# Designing a nanobody against a Skermanella PAS domain-containing protein

The target, a PAS domain-containing protein from Skermanella: MLLNDLKQITVNSFGIAEEVVDSTVVARSPFQSRLTEQLFRWWEKVSVDGIPQWSAFDITSHPALASNIYIVKALDCGSFQLRLYGERAIQIIGHNATGEVITSTSQGAISEHLHSYFTRVLAAGKCWRCRGPLLYAGREHRQFESIDIPMCRYGPEPDTILGVIDLLK

The starting nanobody, numbered sequentially along its chain: QVQLQESGGGLVQPGGSLRLSCAASGSTSSILLMGWYRQVPGKERELVATISRGGFTYFADSARGRFTISRGNAKNTVYLQMNNLKPEDTAVYYCWSVAYSGGFRTTWGQGTQVTVSS

In silico complex, binder last:
């Protein structure tokens, strides 16, 4: 009971909007970043028959995204390993998180939020968009937009998240 | 495998309250999230609220402020407290869970009808 109350307060203080996004949502609330929109349009094209296979994504066809891309890998225990490739994504996140593991029992409200979020992304099998303040380095007036796409890479079930993050303005 | 059984639905007047319960059985130690979706006939199911194993809660905008989600003492039961109910809350409410068992696995309950009408 007390832990649930504390967790709810923490969640509400982040100010991050999380939503399943499709063309209907975009018509009402367009992407603010050209980079997140570019990945969304790719996802729309490749997802008509279901959750895309990793082999469908070719970074050489999307050079504008390369610095803003990150990858999340689901692990057998139901945790997630962060895989960051882009220099800009590292700058926005505020550190190089490559190799870090987020568990369902990770310490800290941000880690628990990310685990819940990544689990929802994979379980829904749909594209998710986030908007809100940056939580790192005390720059909470800085706003970001991100998109997270569930994909199948290592098996027949969703196990990988391909993401793009961008600063707004 | 996980099984989910909902209860607590029914007919209530606008402004009223209902508490939905969902009991999980089977491989419950593998559950990462539990929560509730709802569905109006002719529309897709929409997420209402989730609670993680560690107690982290998420609410869709339509539920925030009026609904709360909690776990029971044994942590195999999840409750959705719905207050200040409105006619647009009328739907079939489905308990929902995500577990890890050779992959992320979603399980749905059978659903419980909530009707808000005068």
């Amino acid at each position: 009971m007390l832990l649930n109350d504390l967790k709810q307060i923490t969640v509400n203080s982040f100010g991050i909007a999380e939503e399943v996004v499709d063309s209907t949502v975009v018509a009402r609330s367009p992407f603010q970043s050209r980079l997140t929109e570019q990945l969304f349009r790719w996802w729309e094209k490749v997802s008509v028959d279901g959750i895309p296979q990793w082999s469908a994504f070719d970074i050489t066809s999307h050079p504008a995204l390369a610095s803003n891309i990150y990858i999340v890998k689901a692990l057998d225990c139901g945790s997630f390993q962060l895989r960051l490739y882009g220099e800009r994504a590292i700058q926005i996140i505020g550190h190089n998180a490559t190799g870090e593991v987020i568990t369902s029992t990770s310490q800290g409200a941000i880690s628990e939020h990310l685990h819940s979020y990544f689990t929802r992304v994979l379980a829904a099998g749909k594209c998710w968009r986030c908007r809100g303040p940056l939580l790192y380095a005390g720059r909470e007036h800085r706003q970001f937009e991100s998109i997270d796409i569930p994909m199948c890479r290592y098996g027949p079930e969703p196990d990988t998240i391909l993401g793009v993050i961008d600063l707004l303005k | 495998q996980v099984q989910l059984q909902e209860s607590g639905g029914g007919l209530v007047q606008p402004g009223g309250s209902l508490r939905l319960s969902c009991a999980a059985s089977g491989s419950t130690s593998s559950i990462l999230l539990m929560g509730w979706y709802r569905q109006v006939p002719g529309k897709e199911r929409e997420l209402v609220a989730t609670i993680s194993r560690g107690g982290f809660t998420y609410f869709a905008d339509s539920a925030r402020g009026r609904f709360t989600i909690s776990r029971g003492n044994a942590k195999n039961t999840v409750y959705l407290q719905m207050n200040n109910l409105k006619p647009e809350d009328t739907a079939v409410y489905y308990c929902w869970s995500v577990a890890y068992s050779g992959g992320f696995r979603t399980t749905w309950g059978q659903g419980t009808q909530v009707t808000v009408s005068s």

All structures and outcomes here are computed from models of the interface, not measured.

## The hypervariable loops and their target partners

Trial 1. How would you characterise the impact of I51S/Y58P/Y100L/T106A on the bound state?

Prediction: It is destabilised relative to the starting design, our baseline. There, binder Y58 rests against target E18, and binder Y100 lies over target D76, C77 and G78, while I51 and T106 make little or no contact. The variant cannot be placed reliably. Losing both rings may be responsible, or serine and proline may disturb the nanobody's fold.

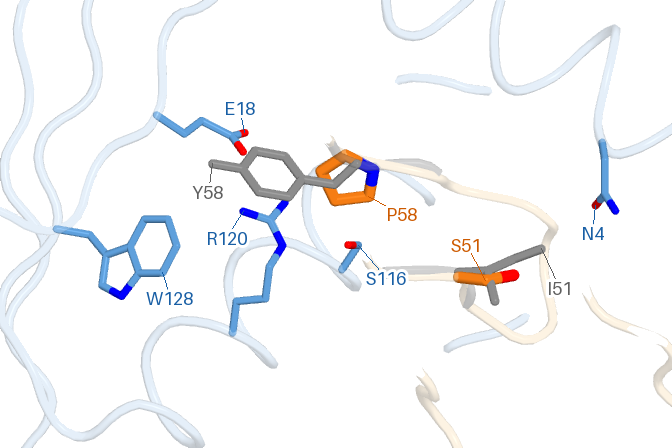
Y58P and I51S overlaid on the baseline pose near target E18, S116 and R120, with old side chains gray, new ones orange and target residues blue. Each close-up shows one of several predicted models, with close polar atoms joined by dashes; a bond that most other predictions lack is treated as absent in the text.

Trial 2. Is the L33R/G55Y/F56S/T57L variant a stronger or weaker binder than the baseline?

Prediction: Weaker. In the baseline, binder L33 touches target T119 and binder F56 covers target E112 and H113, whereas G55 and T57 have no steady partner. No clear binding geometry emerges for the variant, perhaps because a charged arginine and a small serine replace hydrophobic cover on this helix.

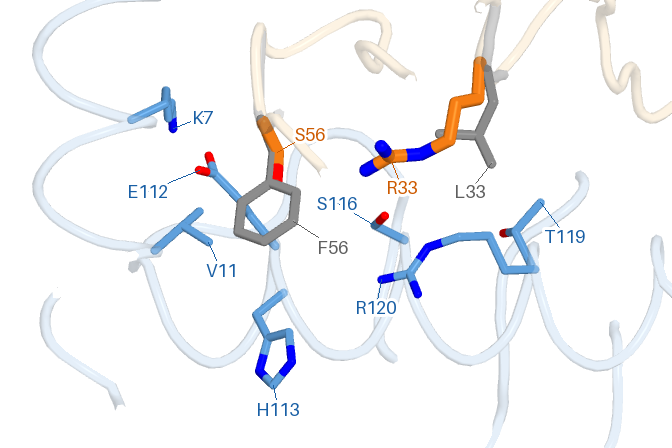
L33R and F56S overlaid on the baseline pose, with target E112, H113 and T119.

Trial 3. What happens to binding of the target when the binder carries T57L/Y58F/A99T?

Prediction: Binding probably deteriorates, so the starting design stays. Of these binder residues only Y58 has a steady partner, target E18, and phenylalanine keeps its ring. Yet the variant's placement is uncertain, a result the contacts do not explain.

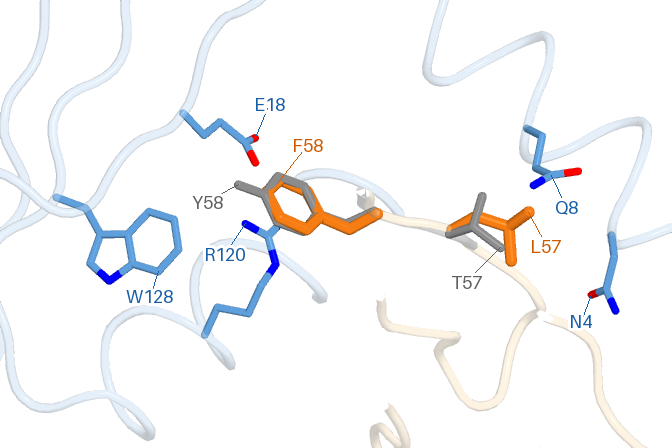
Y58F and T57L overlaid on the baseline pose, with target Q8, E18 and R120.

Trial 4. Is binding to the target preserved, improved, or reduced following L32Q/T50Y/Y100R?

Prediction: Greatly improved, and this variant becomes the baseline. Where binder T50 has no steady contact, the longer Y50 lies against target S116 and R120 and hydrogen-bonds to S116. Binder R100 gives up tyrosine's contact with target C77 but forms a salt bridge with target D76 and a hydrogen bond to the L75 backbone. Binder Q32 touches target G78, as leucine does. Elsewhere, binder L33 reaches target R120 and binder R53 reaches target S104. Both fuller cover of the helix and charge pairing could contribute.

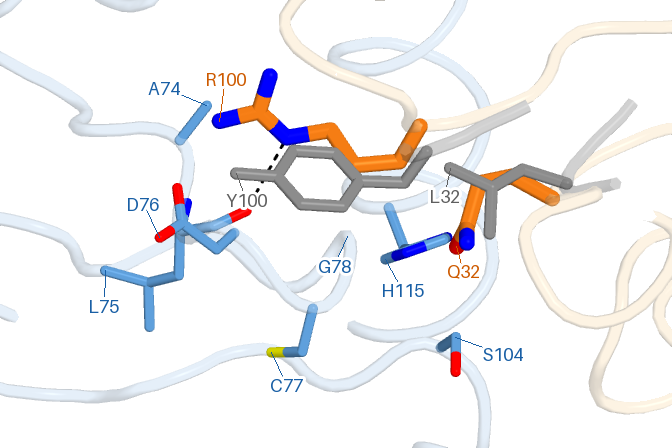
Y100R and L32Q beside target L75, D76, C77 and G78.

## The target helix from E112 to A123 and its neighbouring loops

Trial 5. How does L33F/Y50F/R53K/R100K alter the way the binder recognises the target?

Prediction: Recognition worsens sharply. The replacements look conservative, yet the model finds no convincing complex. Binder F50 lacks the hydroxyl that bonds to target S116, and binder F33 adds bulk where leucine meets target S116, T119 and R120. The lysines keep their charge but may not match arginine's reach toward target S104, L75 and D76.

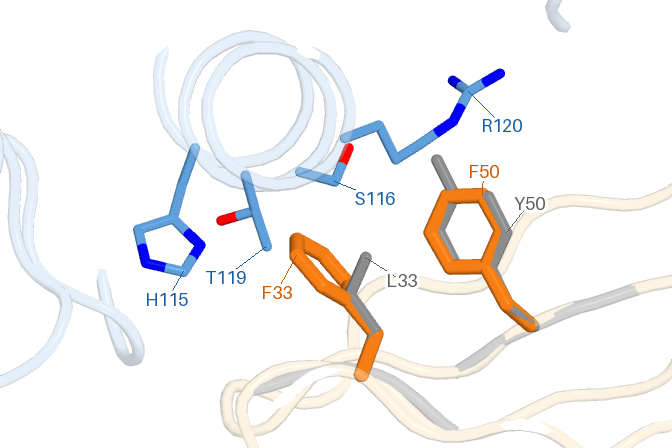
L33F and Y50F overlaid on the baseline pose, with target S116, T119 and R120.

Trial 6. How would you characterise the impact of V98W/R100V on the bound state?

Prediction: It is strongly destabilised. Binder V98 fits against target T119 and A123, where tryptophan may be too large. Valine at binder position 100 can form neither the salt bridge to target D76 nor the side-chain hydrogen bond to L75. Without a trustworthy structure for the variant, both explanations remain tentative.

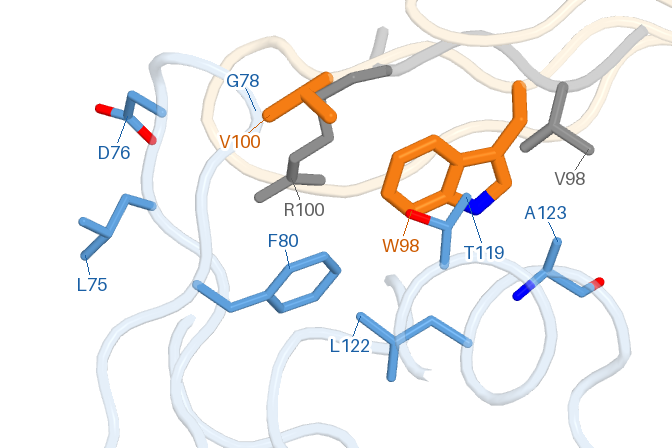
R100V and V98W with target L75, D76, T119 and A123.

Trial 7. Is the G54L/F56L/F104D variant a stronger or weaker binder than the baseline?

Prediction: Much weaker, with no settled position on the target. Binder F104 occupies a largely hydrophobic patch formed by target A74, F80, T119, L122 and A123, where burying aspartate is probably costly. The leucines also remove the binder's F56 ring from target E112, H113 and S116, and may strain the turn where binder G54 makes a backbone hydrogen bond with target S104.

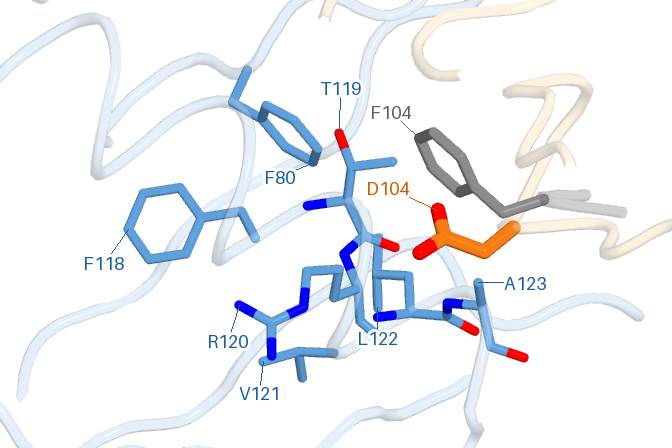
F104D overlaid on the baseline pose, with target F80, T119, L122 and A123.

Trial 8. What happens to binding when the binder carries Y50H/R53T/F56Y/R100G?

Prediction: Binding probably deteriorates severely. Shorter side chains replace binder Y50, R53 and R100, which reach target S116, S104 and D76 respectively, while F56Y adds a hydroxyl near target E112 and H113. The complex is poorly defined, plausibly because several attachment points weaken together.

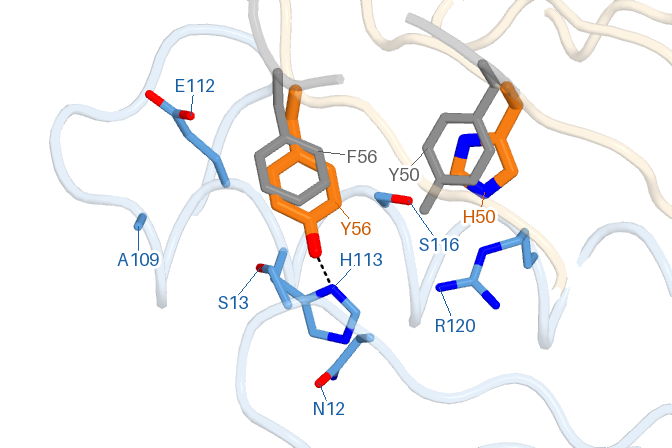
F56Y and Y50H with target E112, H113, S116 and R120.

Trial 9. Is binding preserved, improved, or reduced following L33F/R100I/G103L?

Prediction: Greatly reduced, and the variant has no dependable placement. Isoleucine cannot reproduce the binder's salt bridge to target D76, and phenylalanine may crowd target S116, T119 and R120. Binder G103 only grazes target E157, but its flexibility may help shape CDR3, the third hypervariable loop.

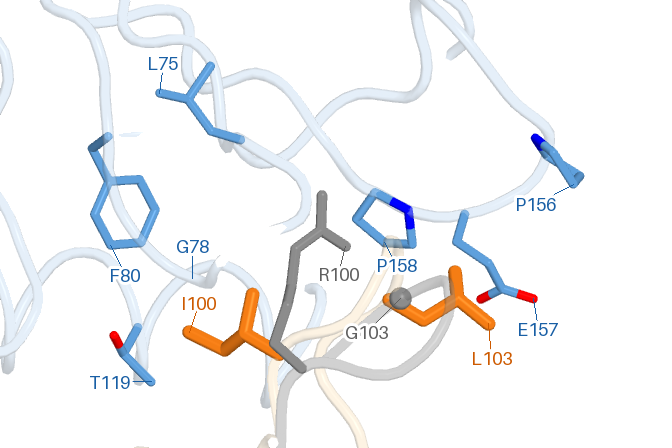
R100I and G103L overlaid on the baseline pose, with target L75, G78 and E157.

Trial 10. How does Y50H/G54R alter the way the binder recognises the target?

Prediction: Recognition worsens greatly. Histidine is smaller than binder Y50 and may fail to span target S116 and R120. Arginine tolerates fewer backbone shapes than binder G54, which could compromise the hydrogen bond with target S104. The modelled arrangement is too uncertain to distinguish these possibilities.

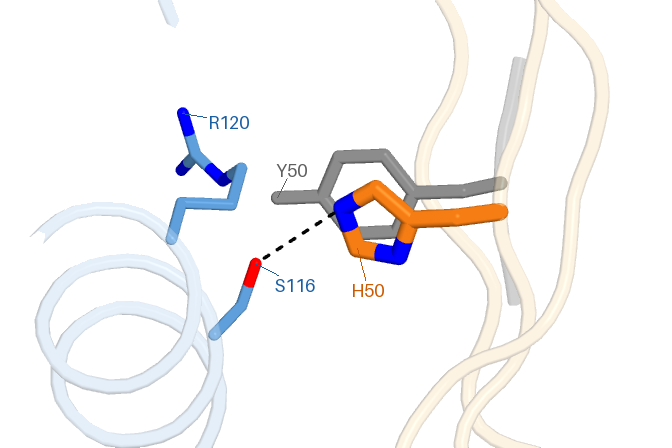
Y50H beside target S116 and R120.

Trial 11. How would you characterise the impact of L33G/Y50K/F104L on the bound state?

Prediction: It is strongly destabilised. Binder L33, Y50 and F104 all lean on the target helix, and without them the nanobody docks differently. Its K50 forms a salt bridge with target D58 and hydrogen-bonds to target T60 and S61, while its G33 brushes T60. Its L104 meets target A66 and Y85, with backbone hydrogen bonds to Y85 and E87. These new interactions apparently cannot make up for the original hydrophobic fit.

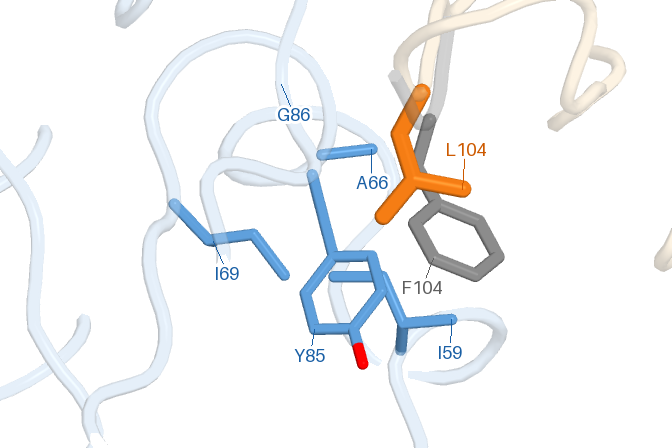
F104L with the old binder overlaid on the new pose, near target A66, I69 and Y85.

Trial 12. Is the R100Q/G102H/F104W variant a stronger or weaker binder than the baseline?

Prediction: Much weaker, with no reliable bound structure. Glutamine removes the charge facing target D76, and histidine replaces a flexible glycine that skims target E157. Tryptophan keeps binder position 104 aromatic but may overfill the patch around target F80 and L122.

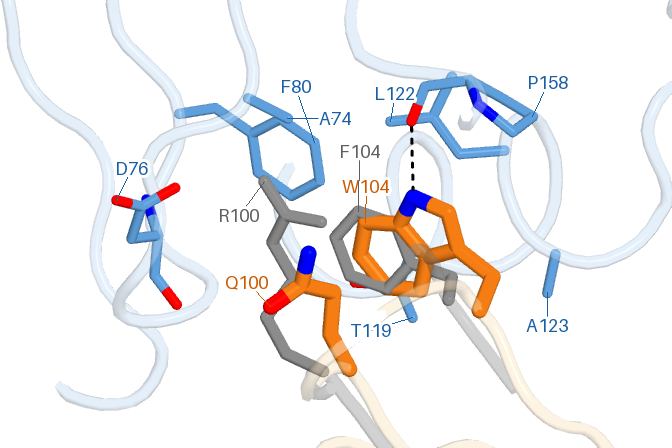
F104W and R100Q with target D76, F80, T119 and L122.

Trial 13. What happens to binding when the binder carries F56H/G102L/G103S?

Prediction: Binding probably deteriorates severely, leaving trial 4 as the baseline. Histidine offers a more polar ring than binder F56 to target E112, H113 and S116. Binder G102 and G103 hardly reach target E157, so any cost of replacing them more likely involves loop shape. Where this variant would sit is unresolved.

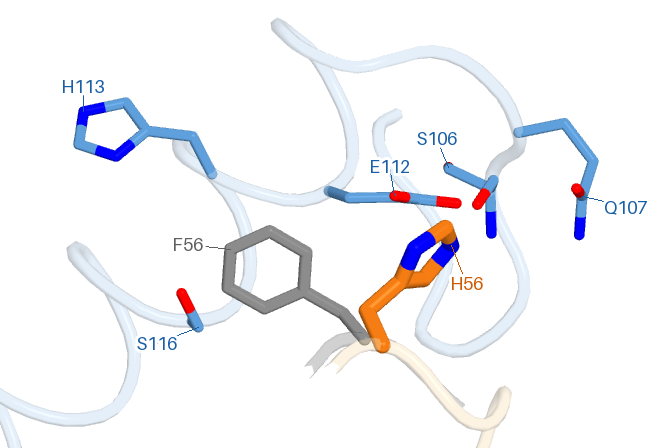
F56H overlaid on the baseline pose, with target E112, H113 and S116.

## The surface around target S104, H115 and A123

Trial 14. Is binding preserved, improved, or reduced following Q32L/R53S/Y58N/R100Y?

Prediction: Improved, and all four replacements enter the baseline. Binder position 32, leucine again, moves from target G78 to H115 and T119. Binder S53 hydrogen-bonds to target S104, which arginine merely touches, and binder N58 keeps contact with target N12 while releasing T10. The restored binder Y100 covers target D76, C77 and G78. Binder D61 and F104 also pick up target V11 and G78 respectively.

The gain comes despite losing the salt bridge to target D76 and the hydrogen bond from binder Y50 to target S116, so neither appears essential. Only T50Y now survives from trial 4, which suggests, without isolating it, that this ring matters.

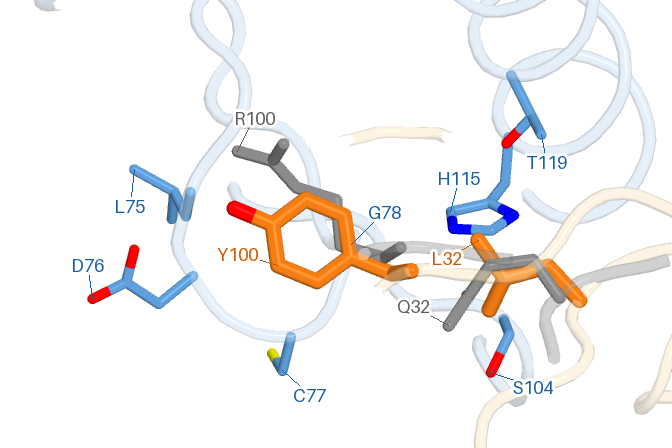
R100Y and Q32L with target D76, C77, G78, H115 and T119.

Trial 15. How does S52H/T106N alter the way the binder recognises the target?

Prediction: Recognition improves, and both replacements are carried forward. Binder S52 scarcely reaches target S116, whereas histidine nestles among target S104, E112 and S116 and hydrogen-bonds to H115. Binder N106 turns a glancing contact with target A123 into a hydrogen bond to its backbone. Binder F56 trades target S116 for F14 and a backbone hydrogen bond with E112, while binder D61 releases target V11. Both larger polar side chains seem to bridge gaps that their predecessors leave open.

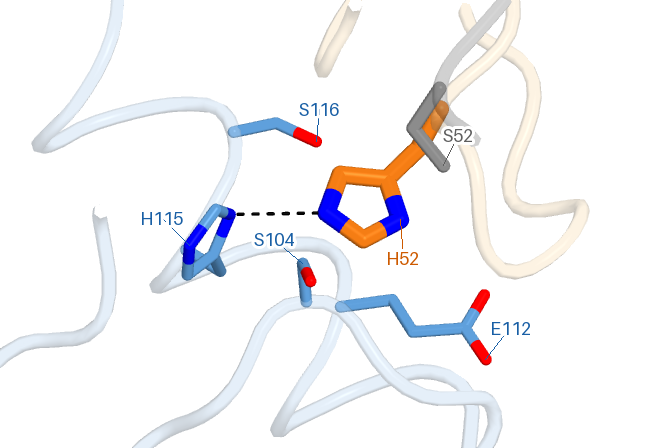
S52H among target S104, E112, H115 and S116.

Trial 16. How would you characterise the impact of L33N/R105P on the bound state?

Prediction: It is strongly destabilised, and no credible docking remains. Asparagine puts a polar amide where binder L33 rests against target S116, T119 and R120. Proline cannot form the salt bridge that binder R105 makes with target E157, and may also distort the loop beside binder F104.

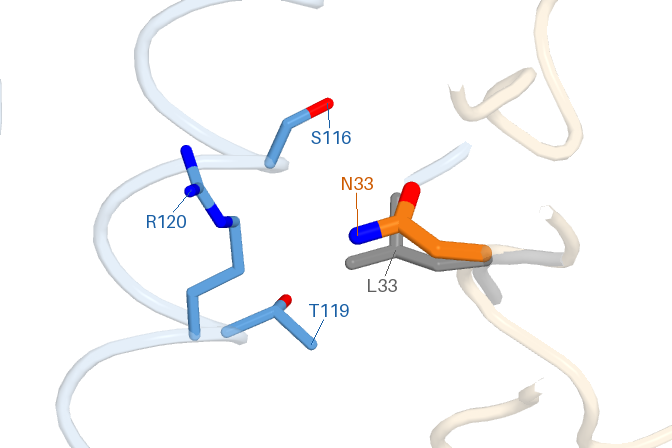
L33N overlaid on the baseline pose, with target S116, T119 and R120.

Trial 17. Is the H52S/N106R variant a stronger or weaker binder than the baseline?

Prediction: Weaker. Binder R106 retains the hydrogen bond to target A123 and also leans against it. Binder S52, however, loses histidine's snug fit and its bond to target H115, and binder F56 returns to target S116, giving up F14 and the bond with E112. The contacts point to the missing histidine, although a cost from arginine cannot be excluded.

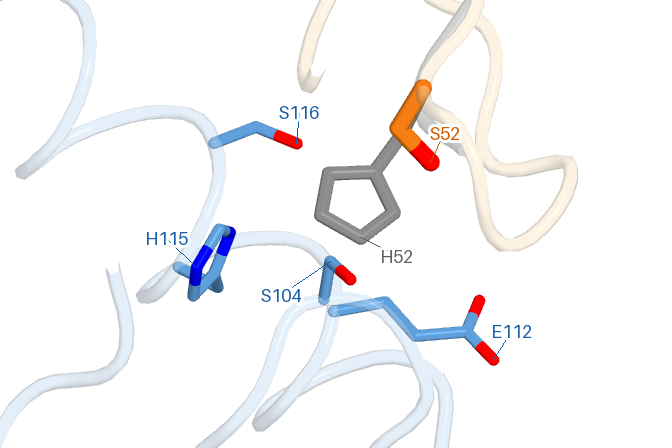
H52S among target S104, E112, H115 and S116.

Trial 18. What happens to binding when the binder carries Y50F/N58S/Y100P/F104A?

Prediction: Binding probably deteriorates, so the baseline stands. Binder F50 still covers target S116 and R120, and binder W96 gains contact with R120. But binder A104 reaches only target L122 and A123, leaving the rest of phenylalanine's patch. Binder P100 loses target D76, binder S58 loses target N12, and the salt bridge from binder R105 to target E157 disappears. Thinner contact along CDR3 is a likely cause.

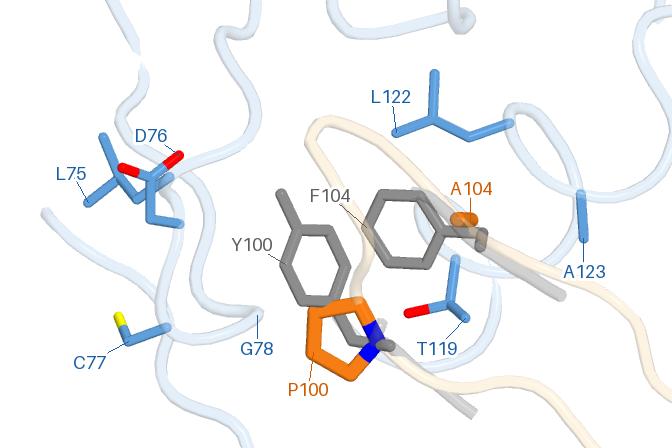
F104A and Y100P with target D76, C77, G78, L122 and A123.

## The interface as a whole

The best design comes from trial 15. It carries T50Y/S52H/R53S/Y58N/T106N and is predicted to bind far better than the starting nanobody.

Its sequence: QVQLQESGGGLVQPGGSLRLSCAASGSTSSILLMGWYRQVPGKERELVAYIHSGGFTNFADSARGRFTISRGNAKNTVYLQMNNLKPEDTAVYYCWSVAYSGGFRNTWGQGTQVTVSS

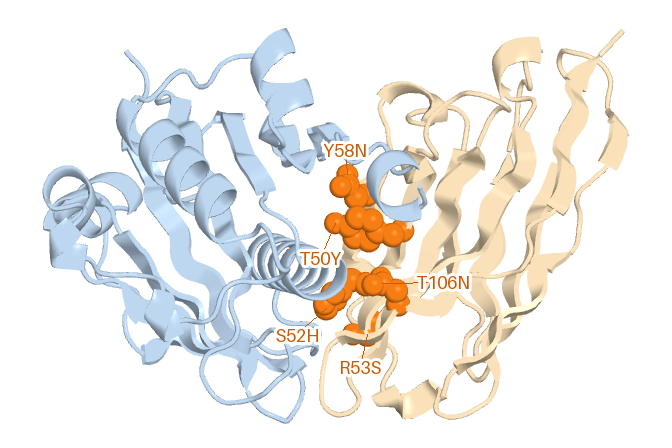
The final complex, with the target pale blue, the binder pale orange and side chains that differ from the start as orange spheres.

What, then, does this target want from a binder? The predictions favor hydrophobic cover along the target helix from E112 to A123, supplied by the binder's aliphatic L32, L33 and V98 and aromatic Y50 and F56. They favor phenylalanine at binder position 104 for the patch around target F80 and L122, and tyrosine or arginine at position 100 for the target's D76 loop.

Around this core, they favor polar side chains of suitable reach: binder H52 for target H115, S53 for the target's S104 backbone, N106 for its A123 backbone, and R105 for its E157. Binder framework residues, including Y37, R45, L47 and W108, also hold the target's N-terminal stretch.

The predictions disfavor designs that shrink or add polarity to binder L33, F56 or F104, enlarge L33, V98 or F104, replace Y50 with histidine or lysine, substitute loop glycines, or introduce proline. Each such replacement is seen only in combination, so these warnings describe patterns across designs, and the cost of any single one remains an inference.